The target is the core, allophycocyanin-associated 7.8 kDa phycobilisome linker polypeptide of Synechocystis sp.

Its sequence, whose residues take no prefix: MRMFRITACVPSQTRIRTQRELQNTYFTKLVPYDNSFREQQRIMKMGGKIVKVELATGRPGTNAGLA

The starting antibody Fv, with heavy (H:) and light (L:) chains each numbered sequentially: VH: EVQLVESGGGLVQPGGSLRLSCAASGFTLSDYSMNWVRQAPGKGLEWVGEIISFFIVSTTHYAESVKGRFTISRDDSKNSLYLQMNSLKTEDTAVYYCARGPSRYYSSSSYSNYMNPWGQGTTVTVSS VL: DIVMTQTPLSLSVTPGQPASISCKSSQSLLSSSGKTYLNWVLQKPGQSPQRLIYEASKRDSGVPDRFSGSGSGTDFTLKISRVEAEDVGVYYCMQMYDLPTFGQGTKLEIK

The two are predicted to dock like this:
Amino acid sequence: MRMFRITACVPSQTRIRTQRELQNTYFTKLVPYDNSFREQQRIMKMGGKIVKVELATGRPGTNAGLA
Amino acid sequence: EVQLVESGGGLVQPGGSLRLSCAASGFTLSDYSMNWVRQAPGKGLEWVGEIISFFIVSTTHYAESVKGRFTISRDDSKNSLYLQMNSLKTEDTAVYYCARGPSRYYSSSSYSNYMNPWGQGTTVTVSS
Amino acid sequence: DIVMTQTPLSLSVTPGQPASISCKSSQSLLSSSGKTYLNWVLQKPGQSPQRLIYEASKRDSGVPDRFSGSGSGTDFTLKISRVEAEDVGVYYCMQMYDLPTFGQGTKLEIK
Repeated sequence: MRMFRITACVPSQTRIRTQRELQNTYFTKLVPYDNSFREQQRIMKMGGKIVKVELATGRPGTNAGLA
Repeated sequence: EVQLVESGGGLVQPGGSLRLSCAASGFTLSDYSMNWVRQAPGKGLEWVGEIISFFIVSTTHYAESVKGRFTISRDDSKNSLYLQMNSLKTEDTAVYYCARGPSRYYSSSSYSNYMNPWGQGTTVTVSS
Repeated sequence: DIVMTQTPLSLSVTPGQPASISCKSSQSLLSSSGKTYLNWVLQKPGQSPQRLIYEASKRDSGVPDRFSGSGSGTDFTLKISRVEAEDVGVYYCMQMYDLPTFGQGTKLEIK
């Protein structure tokens, strides 16, 4: 199955009271093609932003998206 | 009525360029992933590439035989898909089809749209 | 790339008789979600391709119930219980488990 690497950020809620600025948490998730639309909808429902989506091989040690 | 209509095919010399168009009607093209598929004379079907419509971004992917030479794009205001073909070779001679892929709105039937419908095709001939 | 192999490549059938087309993939088309990413497509003479079956066994709207798809993993079959004159054309299996690839096609003719 084709795998997609989703890079996203979500606002952090836990540090707003102690600092004047929102803290964004950046993350990367490897998702099978047949779940990639659902995962992006889930991230957006959390108030997140999709930064990048790229095709990956889904196997450890591959250079997909690194070159 | 959901329809896809390809255009822009013709005769071109090796090394030349051509841009194909695929006009969509009856649905919003940007809500769906889209594919290009080709068929050489007397041969079977060969996938060329795709544009996947995610919510914030779109990604393009290509068959190895066309990577670096072909570019897929779309114009949402014209509800149209494009295939820019550069550095054409005689083996690129084919009928080119566009075909609809999955909706970006996830459901249990999201992939029920994959390769449905197909357009009527447009003919590209690469010859000296 | 996943190689799709169809047999036979050509089939001549008396009207009213059954027909069967085999498709084998070089890898399993069954995803971890339990879906099988195999379609059957018909190209009638002089026409563009049209999809008949998706997810190995699900008929598209308007496809007669004499068409049925079966199989899972790597071995798939399209059956026509009673062939009619309008069924002539080239049948392709295709996979969307990975980058899409097609079988060679099976030409169906009437005797």

Every structure and binding outcome here comes from computation, and nothing has been measured.

## Design 1: Four mutations across both chains

We begin with H:D31->K, H:F55->G, H:Y105->N and L:T36->P. H:F55, in CDR-H2, rests against Q41 and M44, H:Y105 grazes Q41, and the other two make no lasting contact. Does this variant gain or lose affinity?

Neither: predicted affinity is about unchanged, and the starting design remains our baseline. H:G55 only brushes Q40, and H:N105 only brushes F37. The pose shifts, and H:F54 leaves F37 for I6, S36 and I50, which may compensate for the missing ring.

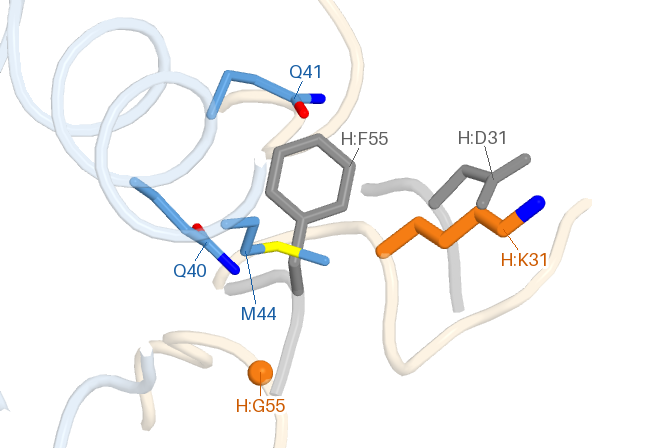
H:F55->G and H:D31->K are shown with Q40, Q41 and M44, with old side chains gray, new ones orange and target residues blue. Here and below, any dashes link polar atoms that lie close in one sampled model; the text counts only contacts that most of the models share.

## Design 2: H:Y105->S

H:Y105, in CDR-H3, hardly reaches Q41. Is H:Y105->S expected to increase affinity?

No, little change is expected, and the baseline stays. The serine settles against F37, as does H:F55, while H:I52 and H:F54 lose that contact. The interface seems to trade contacts without profit.

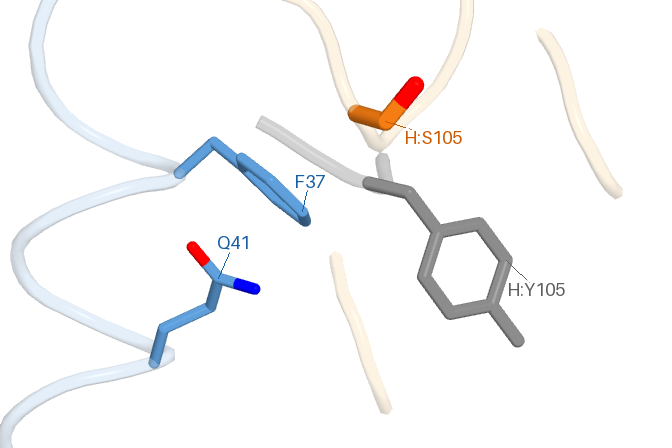
H:Y105->S is shown with F37 and Q41.

## Design 3: H:I56->D

H:I56, in CDR-H2, lies against I50 on a target strand. Is H:I56->D, which exchanges a hydrophobic side chain for a charged one, likely to gain or lose affinity?

It is likely to gain, and it becomes the baseline. The aspartate still touches I50, hydrogen-bonds to its backbone and reaches K49. Nearby, H:T59 gains a hydrogen bond to the V53 backbone, and the H:F55 backbone gains one to Q40. The strand probably offers an exposed backbone NH, which a carboxylate can satisfy and a hydrocarbon cannot.

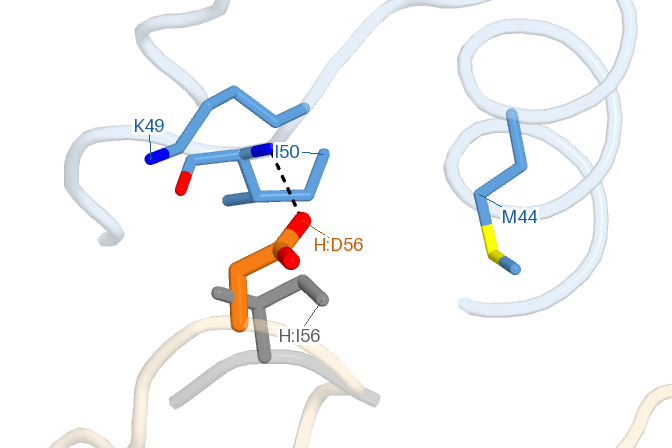
H:I56->D is shown with M44, K49 and I50.

## Design 4: H:N113->G

H:N113 sits in CDR-H3 with no stable contact to the target. Should we consider H:N113->G a gain-of-binding mutation?

No, it is predicted to be neutral, and we leave it behind. Glycine makes no stable contact either. Some CDR-H2 packing rearranges, apparently to no net effect.

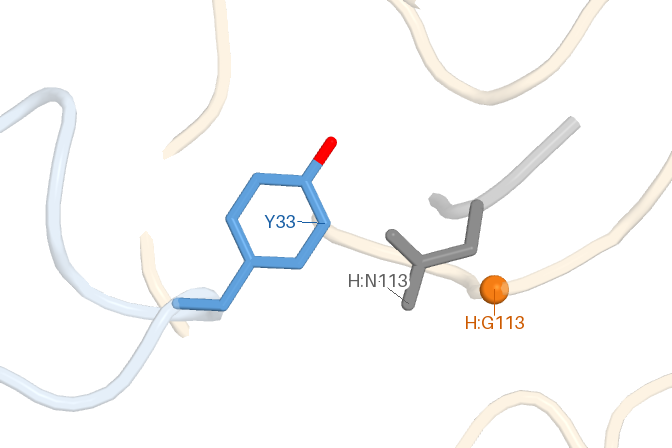
H:N113->G is shown with Y33.

## Design 5: H:F55->T

In the baseline, H:F55 leans on Q40 and M44 of the target helix, and its backbone hydrogen-bonds to Q40. Does H:F55->T make a better binder?

No, the prediction is a far worse one, so phenylalanine stays. No reliable pose emerges, leaving no new contacts to inspect. A small polar side chain may suit the surface around M44 poorly. Size alone is an unlikely explanation, since glycine is tolerated in design 1, albeit with other mutations and a shifted pose.

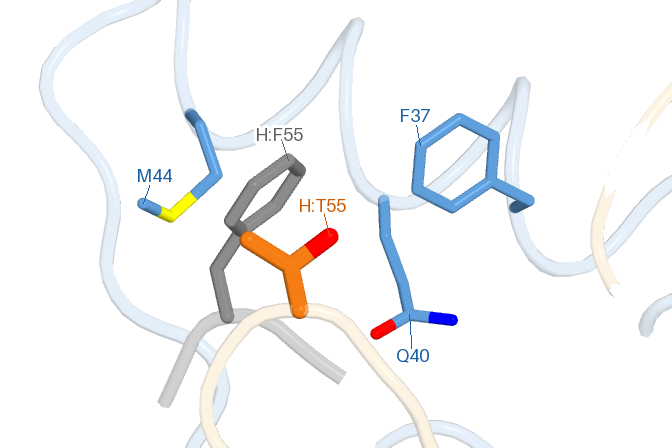
H:F55->T is shown with F37, Q40 and M44.

## Design 6: L:L99->W

L:L99, in CDR-L3, sits against R2. What is the binding verdict on L:L99->W?

Probably unfavorable: binding is predicted to weaken, with some doubt, and we keep leucine. Tryptophan retains R2 and adds F4 and L55, but H:I52 and H:F54 lose F37, and H:D56 loses K49. The bulky ring may win its contacts at the heavy chain's expense.

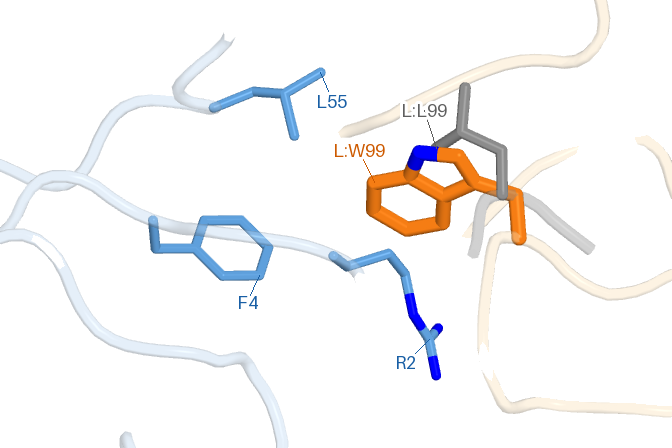
L:L99->W is shown with R2, F4 and L55.

## Design 7: Four mutations in three loops

Now combine H:F54->S, H:T59->W, L:S33->R and L:D98->W. H:F54 nestles among S36, F37, Q40 and V53, and H:T59 hydrogen-bonds to the V53 backbone. L:S33 hydrogen-bonds to D34, while L:D98 skims R2. Does affinity rise or fall?

It is predicted to fall sharply, and the baseline stands. Without a trustworthy pose, contacts cannot explain the result. Removing a well-packed ring and replacing two small hydrogen-bonding residues with bulky ones are plausible causes, but we cannot separate them.

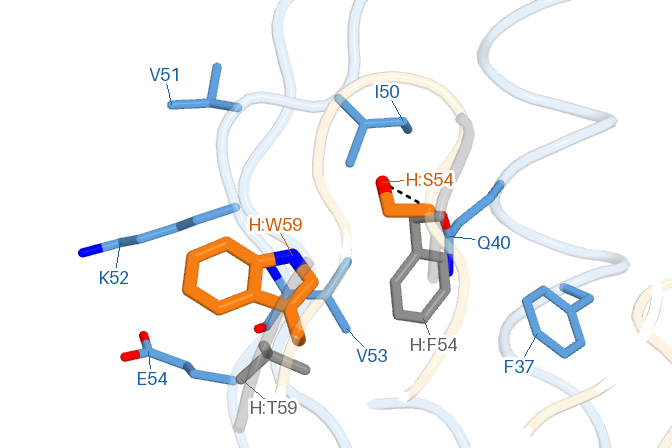
H:F54->S and H:T59->W are shown with F37, Q40 and the stretch from I50 to E54.

## Design 8: Four mutations involving aromatics

Next come H:F55->I, H:Y105->S, H:M115->F and L:Y37->L. H:F55 contacts Q40 and M44, while H:Y105 and H:M115 have no steady partner on the target. L:Y37, in CDR-L1, touches M1 and hydrogen-bonds to D34. Should we expect this set to increase affinity?

Yes, an increase is expected, and all four enter the baseline. H:I55 covers F37, Q40 and M44 and keeps the backbone hydrogen bond to Q40. H:S105 meets F37, and H:F115 makes no lasting contact. L:L37 keeps M1 but gives up D34, which gains a hydrogen bond from H:Y111. A better fit along the helix may be responsible, though no single mutation can take the credit, and H:Y105->S alone is neutral in design 2.

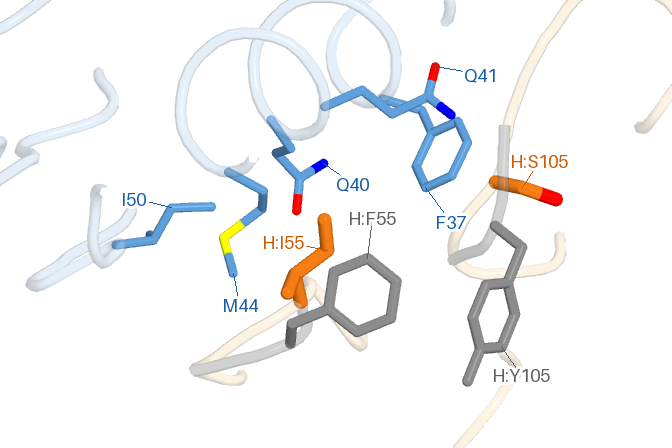
H:F55->I and H:Y105->S are shown with F37, Q40, Q41, M44 and I50.

## Design 9: H:D31->K

H:D31, in CDR-H1, has no regular contact with the target. Is the charge reversal H:D31->K likely to gain or lose affinity on its own?

Likely neither: predicted affinity holds, and so does the baseline. A few hydrogen bonds appear elsewhere, but the lysine finds no partner. It is probably too far from the target for its charge to matter.

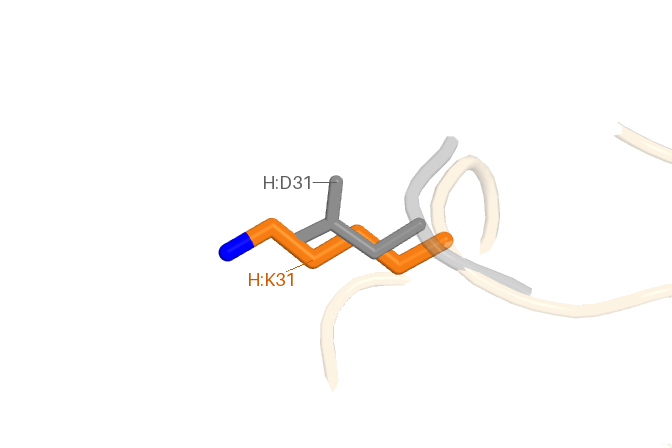
H:D31->K is shown with no target residue near enough to draw.

## Design 10: Four mutations in four loops

Consider H:D31->F, H:I55->N, H:R104->P and L:L37->Y. H:D31 is off the interface, H:I55 lies along F37, Q40 and M44, H:R104 brushes F37, and L:L37 touches M1. Does this count as a gain-of-binding variant?

No, it suffers a large loss of predicted binding and is dropped. H:N55 keeps Q40 but loses F37 and M44. H:P104 meets F37, L:Y37 recovers its hydrogen bond to D34, and H:F31 remains unengaged. The polar residue at H:55 is a natural suspect, echoing threonine, but proline may also distort CDR-H3, where H:S105 loses F37.

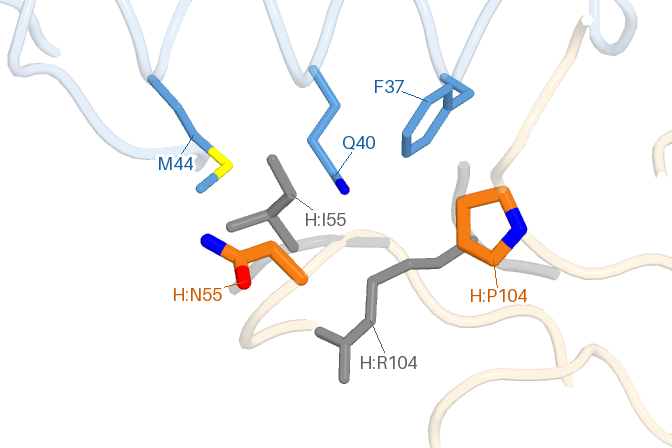
H:I55->N and H:R104->P are shown with F37, Q40 and M44, with the old binder laid onto the new pose.

## Design 11: H:D56->I

H:D56 touches I50 and hydrogen-bonds to its backbone. Now that its neighbor has changed, does reverting with H:D56->I make a better binder?

No, it makes a worse one by prediction, and aspartate stays. Isoleucine contacts both M44 and I50, but the hydrogen bond is gone. Extra hydrophobic packing apparently does not repay that loss.

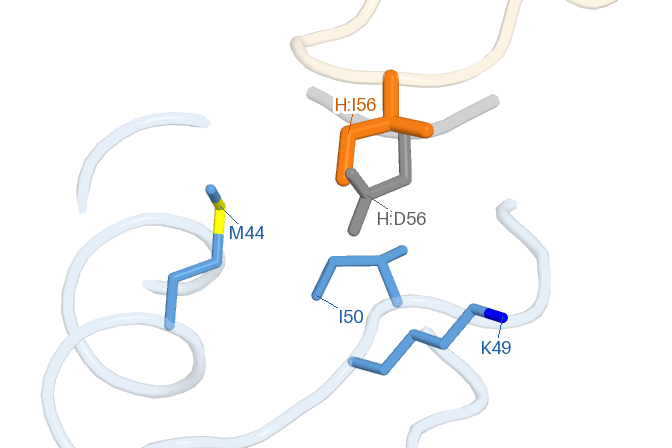
H:D56->I is shown with M44, K49 and I50.

## Design 12: H:D56->F

Take the same aspartate, bonded to the I50 backbone, and put an aromatic ring in its place. What is the verdict on H:D56->F?

Unfavorable: modelled binding is weaker, so the baseline is unchanged. The ring abandons I50 for M44, while H:I55 loses its own contact with M44. Both hydrophobic replacements forfeit the hydrogen bond, which suggests that this bond is what makes aspartate valuable.

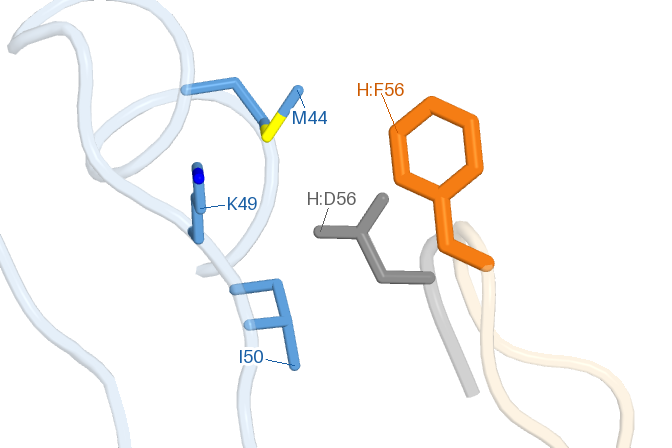
H:D56->F is shown with M44, K49 and I50.

## Design 13: H:S105->D

Back in CDR-H3, H:S105 rests against F37. Does H:S105->D gain or lose affinity?

It gains slightly in predicted affinity and becomes the baseline. Aspartate rests against F37 just as serine does, and no other contact changes, so the contacts do not explain this small benefit.

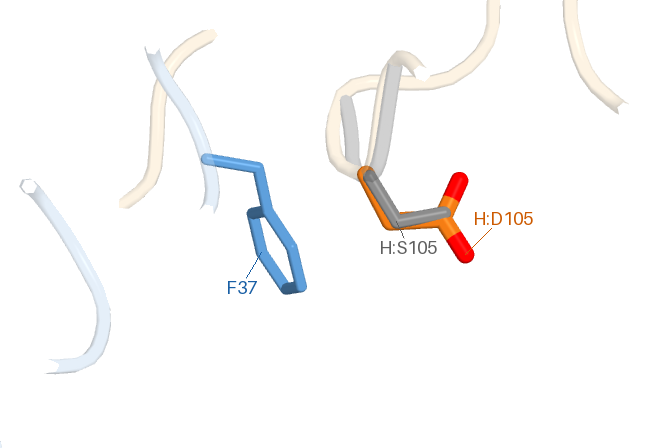
H:S105->D is shown with F37.

## Design 14: H:S107->D

Two positions along, H:S107 makes only glancing contact with D34. Is H:S107->D expected to raise affinity?

No, no real change is expected, and serine stays. The aspartate also just grazes D34, while H:S108 gains packing and a backbone-to-backbone hydrogen bond with it. Any benefit may be offset by bringing two negative charges together.

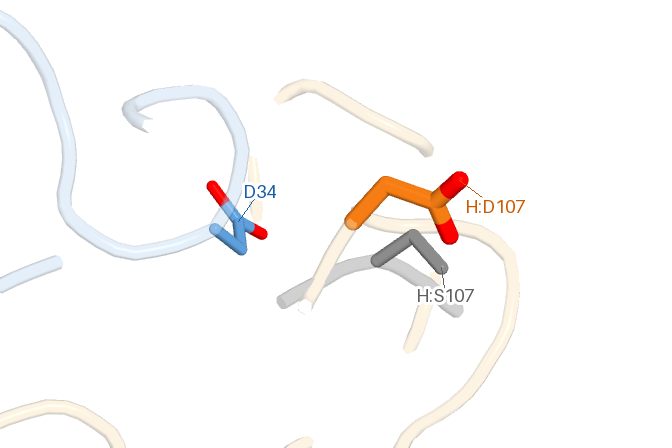
H:S107->D is shown with D34.

## Design 15: H:F54->Y

H:F54, in CDR-H2, now sits among F4, Q40 and V53. H:F54->Y adds a hydroxyl to its ring. Does that make a better binder?

No, the computed result is far worse, and phenylalanine stays. There is no dependable pose to show why. Perhaps the space between the target's helix and strands offers the hydroxyl neither room nor a hydrogen-bond partner.

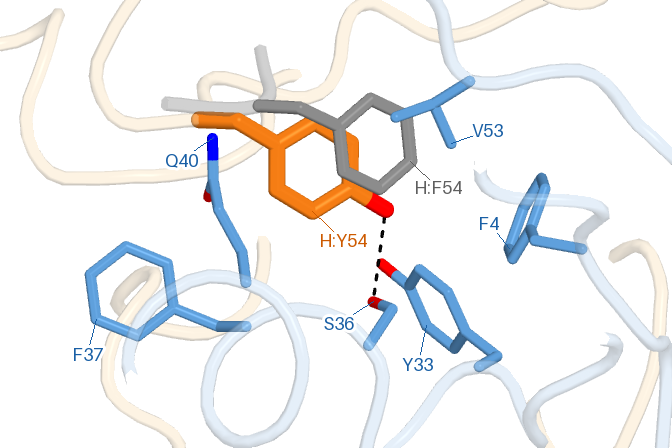
H:F54->Y is shown with F4, Y33, S36, F37, Q40 and V53.

## What does this target want from a binder?

The best overall is design 13, which carries H:F55->I, H:I56->D, H:Y105->D, H:M115->F and L:Y37->L. It is predicted to bind far better than the start, with moderate confidence in the modelled interface.

Its sequence: VH: EVQLVESGGGLVQPGGSLRLSCAASGFTLSDYSMNWVRQAPGKGLEWVGEIISFIDVSTTHYAESVKGRFTISRDDSKNSLYLQMNSLKTEDTAVYYCARGPSRDYSSSSYSNYFNPWGQGTTVTVSS VL: DIVMTQTPLSLSVTPGQPASISCKSSQSLLSSSGKTLLNWVLQKPGQSPQRLIYEASKRDSGVPDRFSGSGSGTDFTLKISRVEAEDVGVYYCMQMYDLPTFGQGTKLEIK

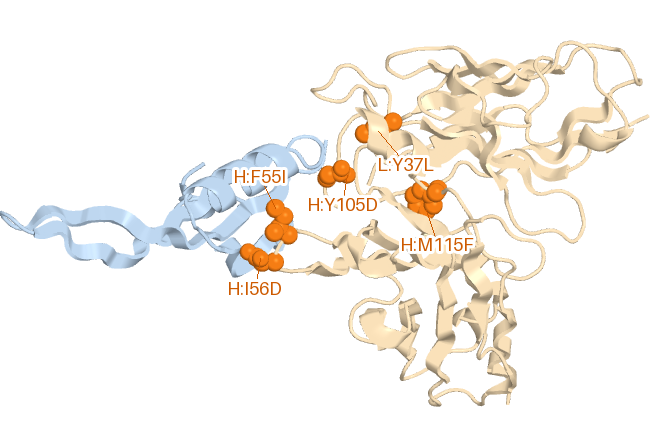
The whole final complex is shown with the target pale blue, the binder pale orange and the side chains that differ from the start as orange spheres.

The predictions favor an interface built on CDR-H2, where three neighbors do different jobs. At H:54 they favor phenylalanine, against F4, Q40 and V53. At H:55 they favor a hydrophobic side chain along the helix, with isoleucine covering F37, Q40 and M44 in the best design. At H:56 they favor aspartate, hydrogen-bonded to the I50 backbone, a preference seen both on adding it and on taking it away.

Around this core, H:E50 forms a salt bridge with R2, CDR-L3 holds M1 and R2, and H:I52 and H:H61 lie against F4. D34 takes hydrogen bonds from H:Y111, L:S31, L:S32 and L:S33. Most of these contacts are not tested individually. Aspartate at H:105, beside F37, adds a slight predicted advantage.

The predictions argue against tyrosine at H:54, threonine at H:55, hydrophobic residues at H:56 and probably tryptophan at L:99. Serine at H:54 and asparagine at H:55 are also suspect, though each appears only alongside other mutations. The single mutations at H:31, H:107 and H:113, which scarcely engage the target, leave predicted binding about where it is.